# Reading mutations at the interface of a nanobody and a MORN repeat protein

The target is a MORN repeat variant from Bacteroidota, possibly one domain of a larger protein, and the binder is a 124-residue nanobody. All structures and binding outcomes here are computed predictions, not measurements.

Target sequence: MIRVNENDPDLEYAGIDAGGGNMYNYKGEPFTGAIVDLYPNGDLRGLAEFRNGYTDGMQADYYANGQVKEQYYTKYNRMYDSYKFWAESGKLLIHVEHDKNGEVISRFIDKEKSI

Starting nanobody: AVQLQASGGGFVQPGGSLRLSCAASGFIISNARMGWFRQAPGKEREFVSYITAIIGSTYYADSVKGRFTISRDNSKNTVYLQMNSLRAEDTATYYCAKPSGIRPSTSESDYAYWGQGTQVTVSS

Structure prediction before any mutation:
Amino acid sequence: MIRVNENDPDLEYAGIDAGGGNMYNYKGEPFTGAIVDLYPNGDLRGLAEFRNGYTDGMQADYYANGQVKEQYYTKYNRMYDSYKFWAESGKLLIHVEHDKNGEVISRFIDKEKSI
Amino acid sequence: AVQLQASGGGFVQPGGSLRLSCAASGFIISNARMGWFRQAPGKEREFVSYITAIIGSTYYADSVKGRFTISRDNSKNTVYLQMNSLRAEDTATYYCAKPSGIRPSTSESDYAYWGQGTQVTVSS
């Protein structure tokens, strides 16, 4: 799977699909691979996986210290499997599991993150 | 086609409250990050708030923290901005927007779709 920086001049924003996901082309073709965003020092800040132009696979955001901040999975722009959110310390604050239809089947939310 | 329609602006006295609405069409808002920006006459458009996809974590500009609340009603495909304790300096045209990037942003250049603005005027 290729990784392309979000600032790559060959990466073209192609709008929003009906499900609300951002779409991309790469060198004129629907993108398959990962788009990455970097902190100024070059460390990974964000990662989004795509297939045929749509979000498909892992979506992740990172703290500057390298700790994962938010991670979830999509298929055809629908969240499936799991959603996780961590504190900068590495403490898991939110964990949501989904069934194959995208329905929530379990939920954990630490009191610190409760809304 | 993708459209964002902001509404709910008006005239209000200092200390008052308003709730702005941003109705989305052409996409499902629950899977999208959404933001609010505002622009006072003669000033640059500035970030106000955003809400993340799905879980709906929120972020606010320092100038509005504790006074403004962003929220989402997925059944109405709509994002709200509840504005309390309004001040004269909150007078601006308010815009909702959808980002094109892969992560949250407070920079207007990272937003690809913009609603027409709704005017909020706070004066005695």

Numbering runs sequentially along each chain, without an antibody scheme.

The starting design uses all three binding loops. CDR1 lies against the target's Ile16 to Gly20 stretch, while CDR2 reaches target Met79, Tyr83 and Ile94. CDR3 hydrogen-bonds through its backbone to target Asn22 and Tyr24, rests Ile102 on a nonpolar patch around target Ile35 and Ala48, and pairs Arg103 with target Asp61.

Each candidate is built from the best design so far and compared with it. Mutations come in groups, so their individual roles can only be inferred.

## 1. I28S and S100K

Together, I28S in CDR1 and S100K in CDR3 are predicted to stabilize the complex, and both carry forward. Ser28 keeps the backbone hydrogen bond to target Ala18, and Lys100 keeps those to target Asn22 and Tyr24 while leaning on Tyr13. Backbone bonds can survive a change of side chain, but these unchanged contacts do not explain the gain.

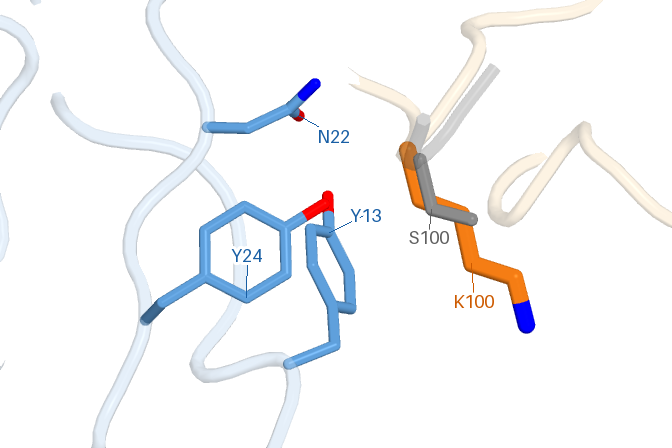
S100K beside target Tyr13, Asn22 and Tyr24, with the old side chain gray, the new one orange and target residues blue. Dashes in these pictures mark polar contacts in a single prediction; the description keeps to bonds found in a majority of the models.

## 2. S28H, Y59Q and Y113V

The candidate with S28H, Y59Q and Y113V ranks far lower and cannot be placed reliably on the target. Beforehand, Ser28 sits against target Gly19, Tyr59 grazes target Lys69 and Phe85, and Tyr113 covers target Tyr13 and Ile16. Valine may be too short to replace that last ring.

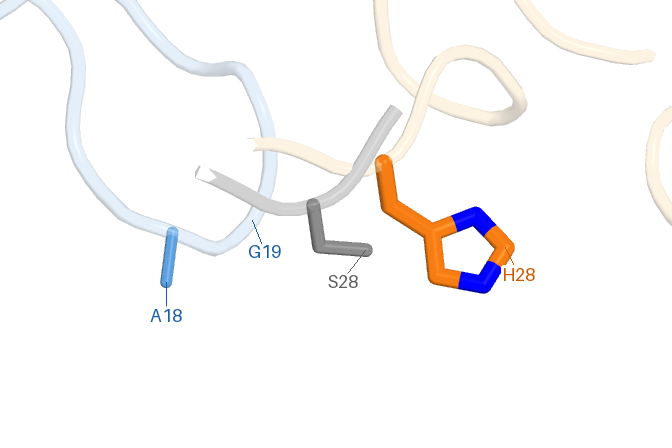
S28H near target Ala18 and Gly19.

## 3. N31F, I102F and A112D

Combining N31F, I102F and A112D brings a large predicted loss, with no dependable pose to inspect. Asn31 has only glancing contacts to lose, whereas Ile102 occupies the nonpolar patch and Ala112 touches target Tyr13. A rigid ring at 102 or a charge at 112 could disturb CDR3's fit.

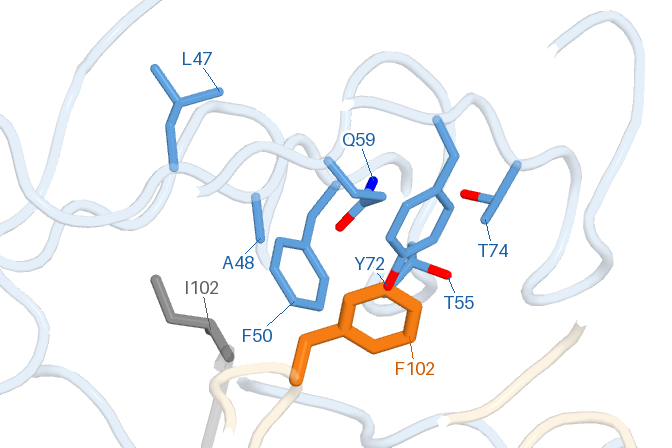
I102F laid onto the earlier design's pose, near target Leu47, Ala48, Phe50 and Tyr72.

## 4. P99H and G101M

The CDR3 mutations P99H and G101M are predicted to destabilize the complex greatly. Both positions lose their backbone hydrogen bonds to target Asn22, and Met101 meets target Glu6 instead. Arg103 also switches its salt bridge from target Asp61 to Asp37. Glycine permits backbone shapes that methionine resists, which may matter in this loop.

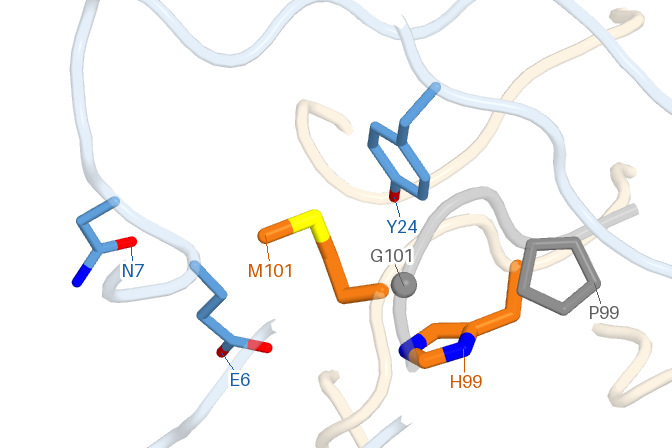
G101M and P99H with target Glu6, Asn7 and Tyr24.

## 5. I54L and I55R

With I54L and I55R in CDR2, the design ranks lower. The isoleucines lie against target Met79, Tyr83 and Val96, but Leu54 only brushes Met79 and Arg55 finds no lasting partner. Lost nonpolar packing is a plausible cause.

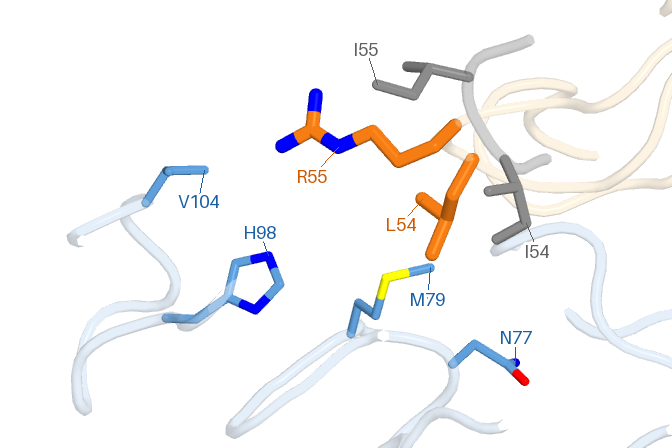
I54L and I55R near target Asn77, Met79, His98 and Val104, with the old binder laid onto the new pose.

## 6. P99H and Y113F

Pairing P99H with Y113F leaves the ranking about level, and neither is kept. Phe113 still covers target Tyr13 and Ile16, suggesting the hydroxyl is dispensable. His99 retains its backbone bond to target Asn22, although Gly101 loses its own. Histidine's tolerance here points toward G101M, alone or in combination, as the problem in candidate 4.

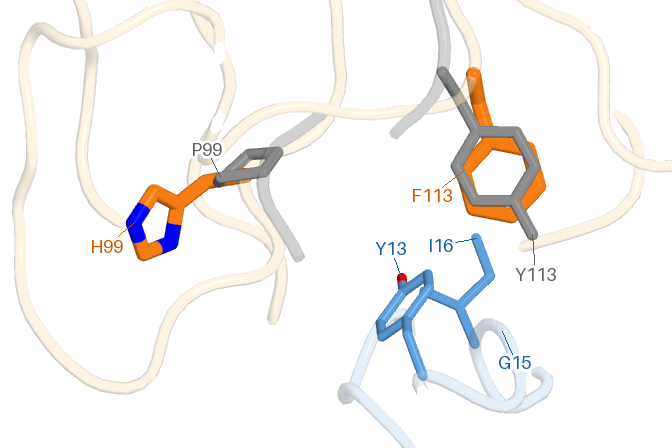
Y113F and P99H with target Tyr13, Gly15 and Ile16.

## 7. I54V, Y59V and A112L

A large predicted loss follows I54V, Y59V and A112L, and the binder's placement becomes uncertain. Valine shortens the side chain at 54 that meets target Met79 and Tyr83, Y59V removes a peripheral ring, and Leu112 adds bulk beside target Tyr13. Any of these could contribute.

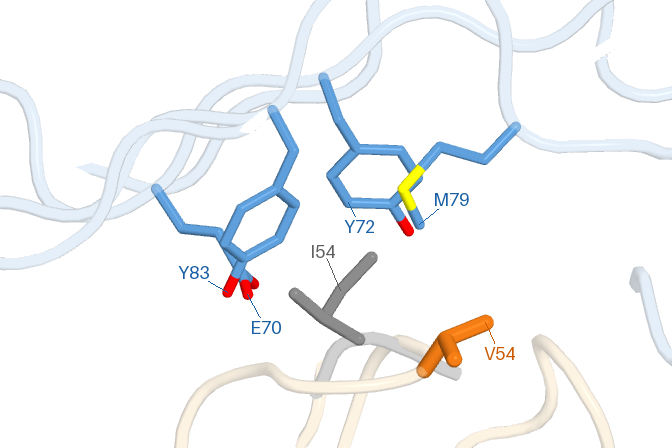
I54V near target Glu70, Tyr72, Met79 and Tyr83.

## 8. G26D and A112F

The G26D and A112F candidate ranks far lower, without a trustworthy pose. Originally, Gly26 skims target Ala18 and Ala112 rests on target Tyr13. Aspartate, leucine and phenylalanine at 112 all accompany large losses, which suggests limited room, although none is tested alone.

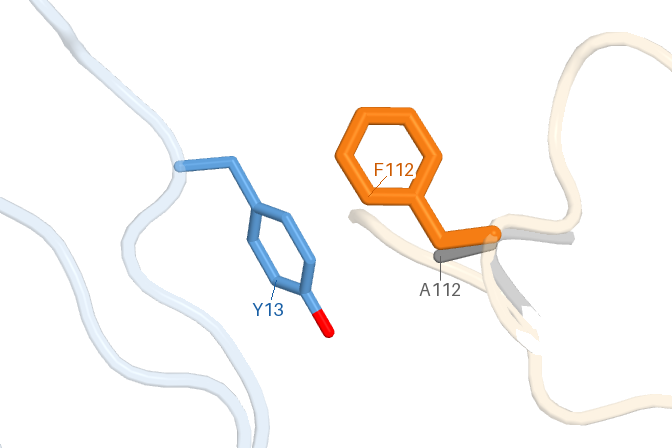
A112F beside target Tyr13.

## 9. A53H, I54F and G56S

Changing CDR2 with A53H, I54F and G56S yields a predicted gain, making this the best design so far. Where Ala53 hardly reaches target Met79, His53 presses against both Met79 and Tyr72. Phe54 maintains contact with target Met79 and Tyr83, and Ser56 has no steady partner. The rings may cover this largely nonpolar surface more fully.

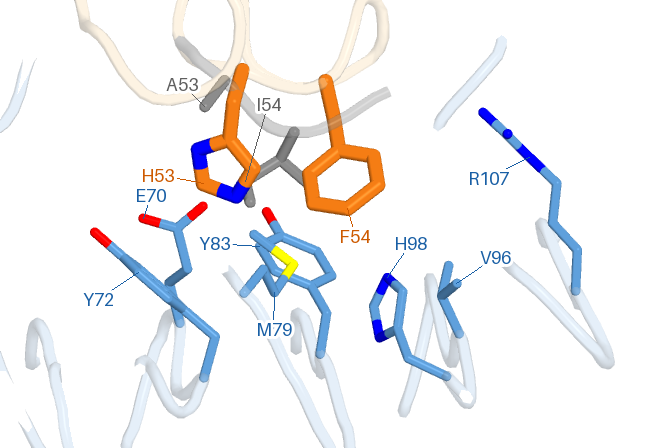
I54F and A53H among target residues including Tyr72, Met79, Tyr83 and Val96.

## 10. F54I and K100S

The reversions F54I and K100S are predicted to destabilize the complex. Ile54 keeps phenylalanine's partners and adds target Tyr72, while Ser100 adds a backbone bond to target Tyr24 that Lys100 now lacks. The contacts therefore do not explain the loss, though at least one of the larger side chains appears useful here.

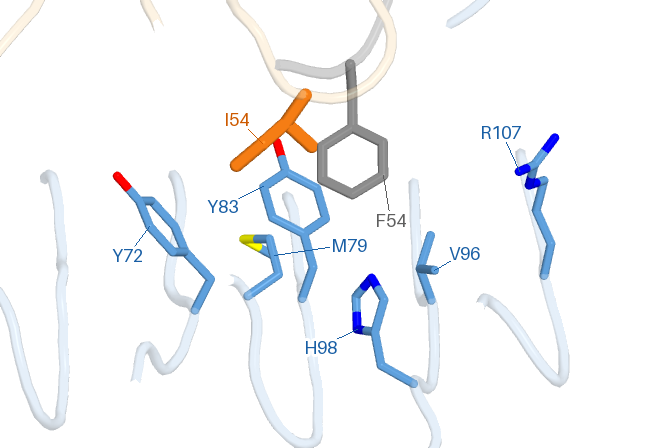
F54I near target Tyr72, Met79 and Tyr83.

## 11. S28L, S56Y and I102Y

Introducing S28L, S56Y and I102Y sends the design far lower in rank, and no convincing arrangement emerges. All three add bulk: Leu28 beside target Gly19, Tyr56 at a previously unengaged position, and Tyr102 at the nonpolar patch. That patch may suit neither tyrosine's ring nor its hydroxyl.

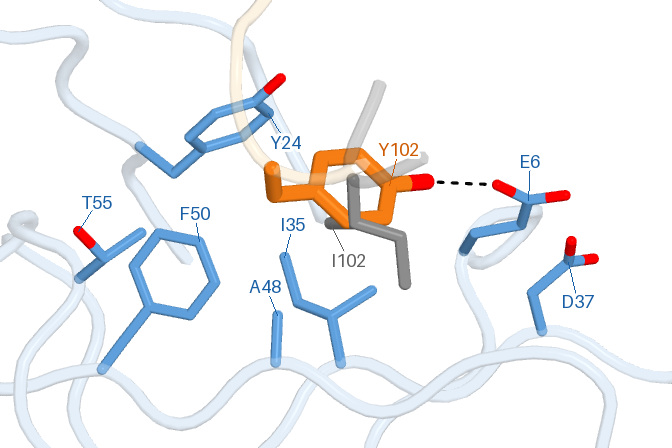
I102Y with target Tyr24, Ile35, Ala48 and Phe50.

## 12. F54H and R103K

F54H with R103K produces a predicted loss. The more polar His54 holds target Met79 but releases Tyr83. Lys103 trades arginine's salt bridge to target Asp61 for bridges to Glu6 and Asp37. New charge pairs need not help, since forming them costs interactions with water and may not repay lost packing.

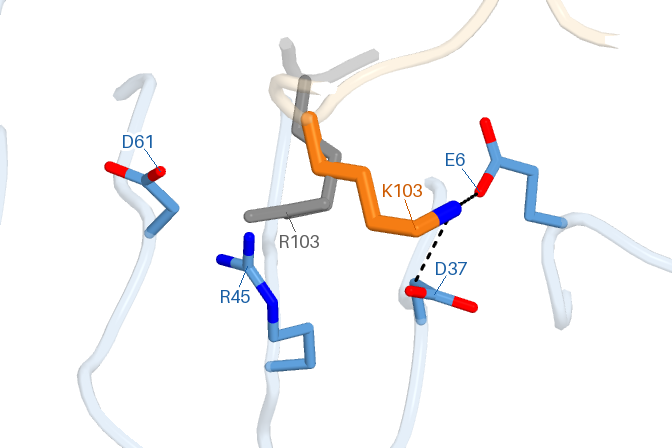
R103K with target Glu6, Asp37, Arg45 and Asp61.

## 13. F27L, H53M and S56Q

The candidate carrying F27L, H53M and S56Q ranks lower. Leu27 still meets target Ile16 and Gly20, Met53 still meets target Tyr72 and Met79, and Gln56 gains target Lys113. The binder's Ala32 slips off target Gly20, hinting at a looser CDR1, but the contacts explain little else.

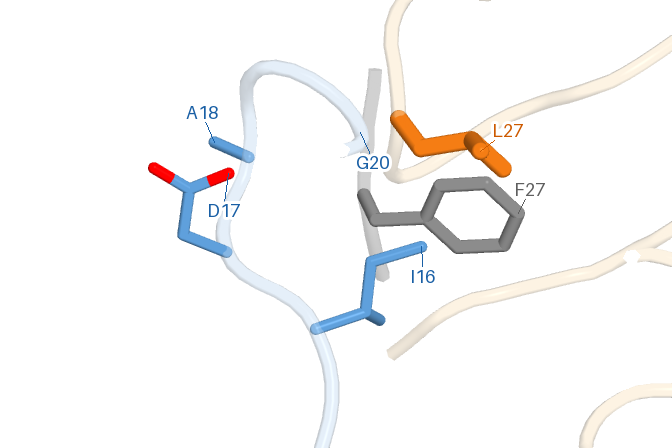
F27L near target Ile16, Asp17, Ala18 and Gly20.

## 14. S57R and I102V

Predicted stability is essentially unchanged by S57R and I102V, so neither carries forward. Arg57 in CDR2 gains a salt bridge to target Glu70 and contact with Phe85. The shorter Val102 covers less of the nonpolar patch and loses the backbone bond to target Glu6, while Arg103 loses its bridge to target Asp61. These effects may cancel.

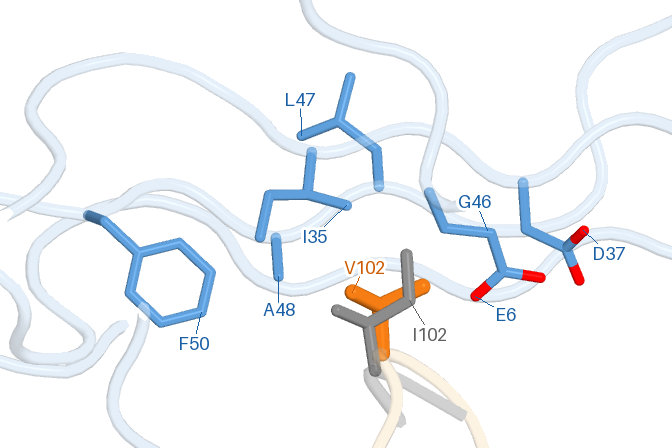
I102V among target Ile35, Gly46, Leu47, Ala48 and Phe50.

## 15. P99S and I102K

P99S and I102K are together predicted to destabilize the complex. Lys102 abandons the nonpolar patch for a salt bridge with target Asp61, and both Ser99 and Gly101 lose their backbone bonds to target Asn22. The charge pair seems poor compensation for that packing and hydrogen bonding.

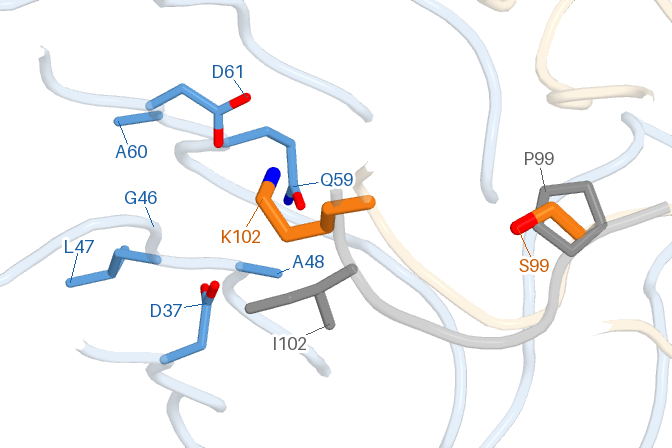
I102K and P99S with target Asp37, Ala48, Gln59 and Asp61.

## 16. H53A and P99N

With H53A and P99N, the candidate ranks higher and becomes the best design so far. Ala53 gives up histidine's contacts with target Tyr72 and Met79, Asn99 preserves the backbone bond to target Asn22, and some packing disappears elsewhere. The contacts offer no explanation, although replacing rigid proline might ease strain in CDR3.

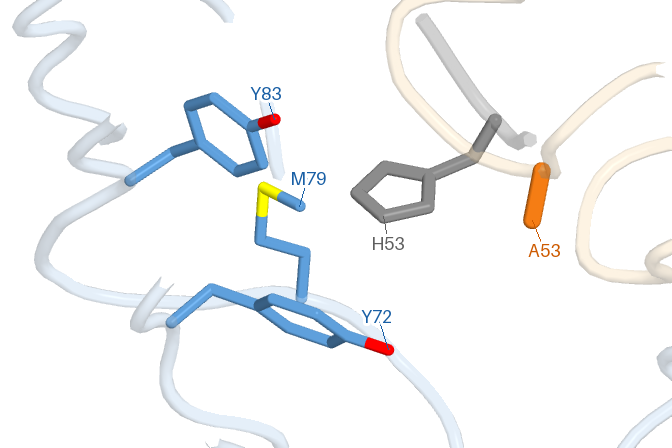
H53A near target Tyr72, Met79 and Tyr83.

## 17. S28P and I55F

S28P and I55F give a large predicted loss, and the binder shifts on the target. Pro28 loses the backbone hydrogen bond to target Ala18, consistent with proline having no amide hydrogen to donate. Phe55 reaches beyond target Tyr83 to Met79 and Val96, but Phe54 leaves target Tyr72 and Arg103's bridge to target Asp61 breaks.

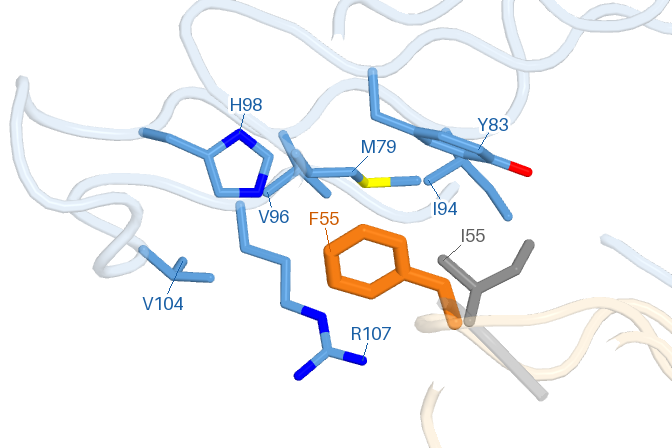
I55F among target Met79, Tyr83, Ile94 and Val96.

## 18. I55V and I102F

The design ranks lower with I55V and I102F. Val55 preserves contact with target Tyr83, whereas Phe102 loses target Val36, Gly46, Leu47 and Phe50 and leans toward the acidic Glu6 and Asp37. The likelier cause is at 102, where a flat ring seems to fit less well than a branched chain.

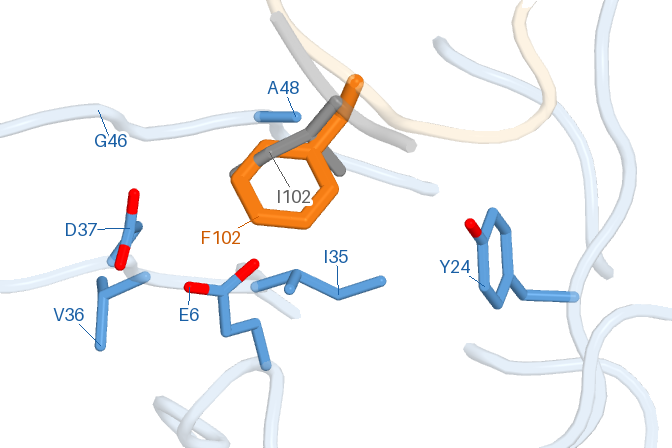
I102F with target Glu6, Ile35, Asp37 and Ala48.

## 19. N31F and F54P

N31F and F54P bring a predicted gain, and both are kept. Unlike the loosely engaged Asn31, Phe31 nestles against target Gly20, Asn77, Arg78 and Met79 and forms a backbone hydrogen bond with Gly19. Pro54 retains target Tyr72 and Met79 but loses Thr74. The new CDR1 ring plausibly fills underused space. N31F also appears in candidate 3, a reminder that a group's loss does not condemn every member.

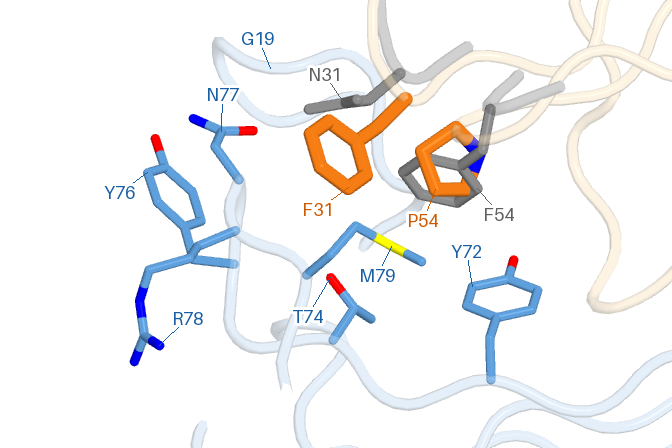
N31F and F54P with target Gly19, Tyr72, Asn77, Arg78 and Met79.

## The best design and what the target favors

Candidate 19 is the best overall, ranking far higher than the start with a confidently predicted interface. Its net mutations are I28S, N31F, I54P, G56S, P99N and S100K.

Final nanobody: AVQLQASGGGFVQPGGSLRLSCAASGFSISFARMGWFRQAPGKEREFVSYITAPISSTYYADSVKGRFTISRDNSKNTVYLQMNSLRAEDTATYYCAKNKGIRPSTSESDYAYWGQGTQVTVSS

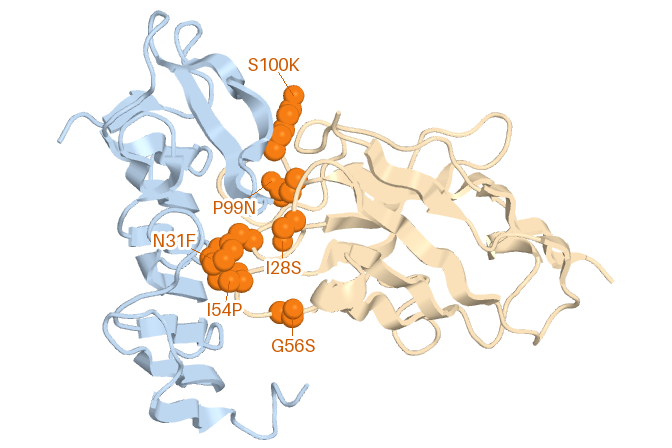
The final complex, with the target pale blue, the binder pale orange and side chains that differ from the start as orange spheres.

The predictions favor a CDR3 whose backbone at 99 to 101 hydrogen-bonds to target Asn22 and Tyr24, with asparagine, lysine and glycine the best-ranked combination. They favor a branched, nonpolar side chain at 102 on the patch around target Ile35, Ala48 and Phe50, arginine at 103 near target Asp61, and an aromatic ring at 113 over target Tyr13 and Ile16.

In CDR1, the favored design has serine at 28, bonded through its backbone to target Ala18, and phenylalanines at 27 and 31. In CDR2, nonpolar residues at 54 and 55 cover target Tyr72, Met79 and Tyr83.

With the caution that no mutation is tested alone, the predictions argue against a ring or lysine at 102, enlarging Gly101 or Ala112, arginine or phenylalanine at 55, and proline, histidine or leucine at 28. They also give no reason to trade nonpolar packing or backbone hydrogen bonds for new salt bridges.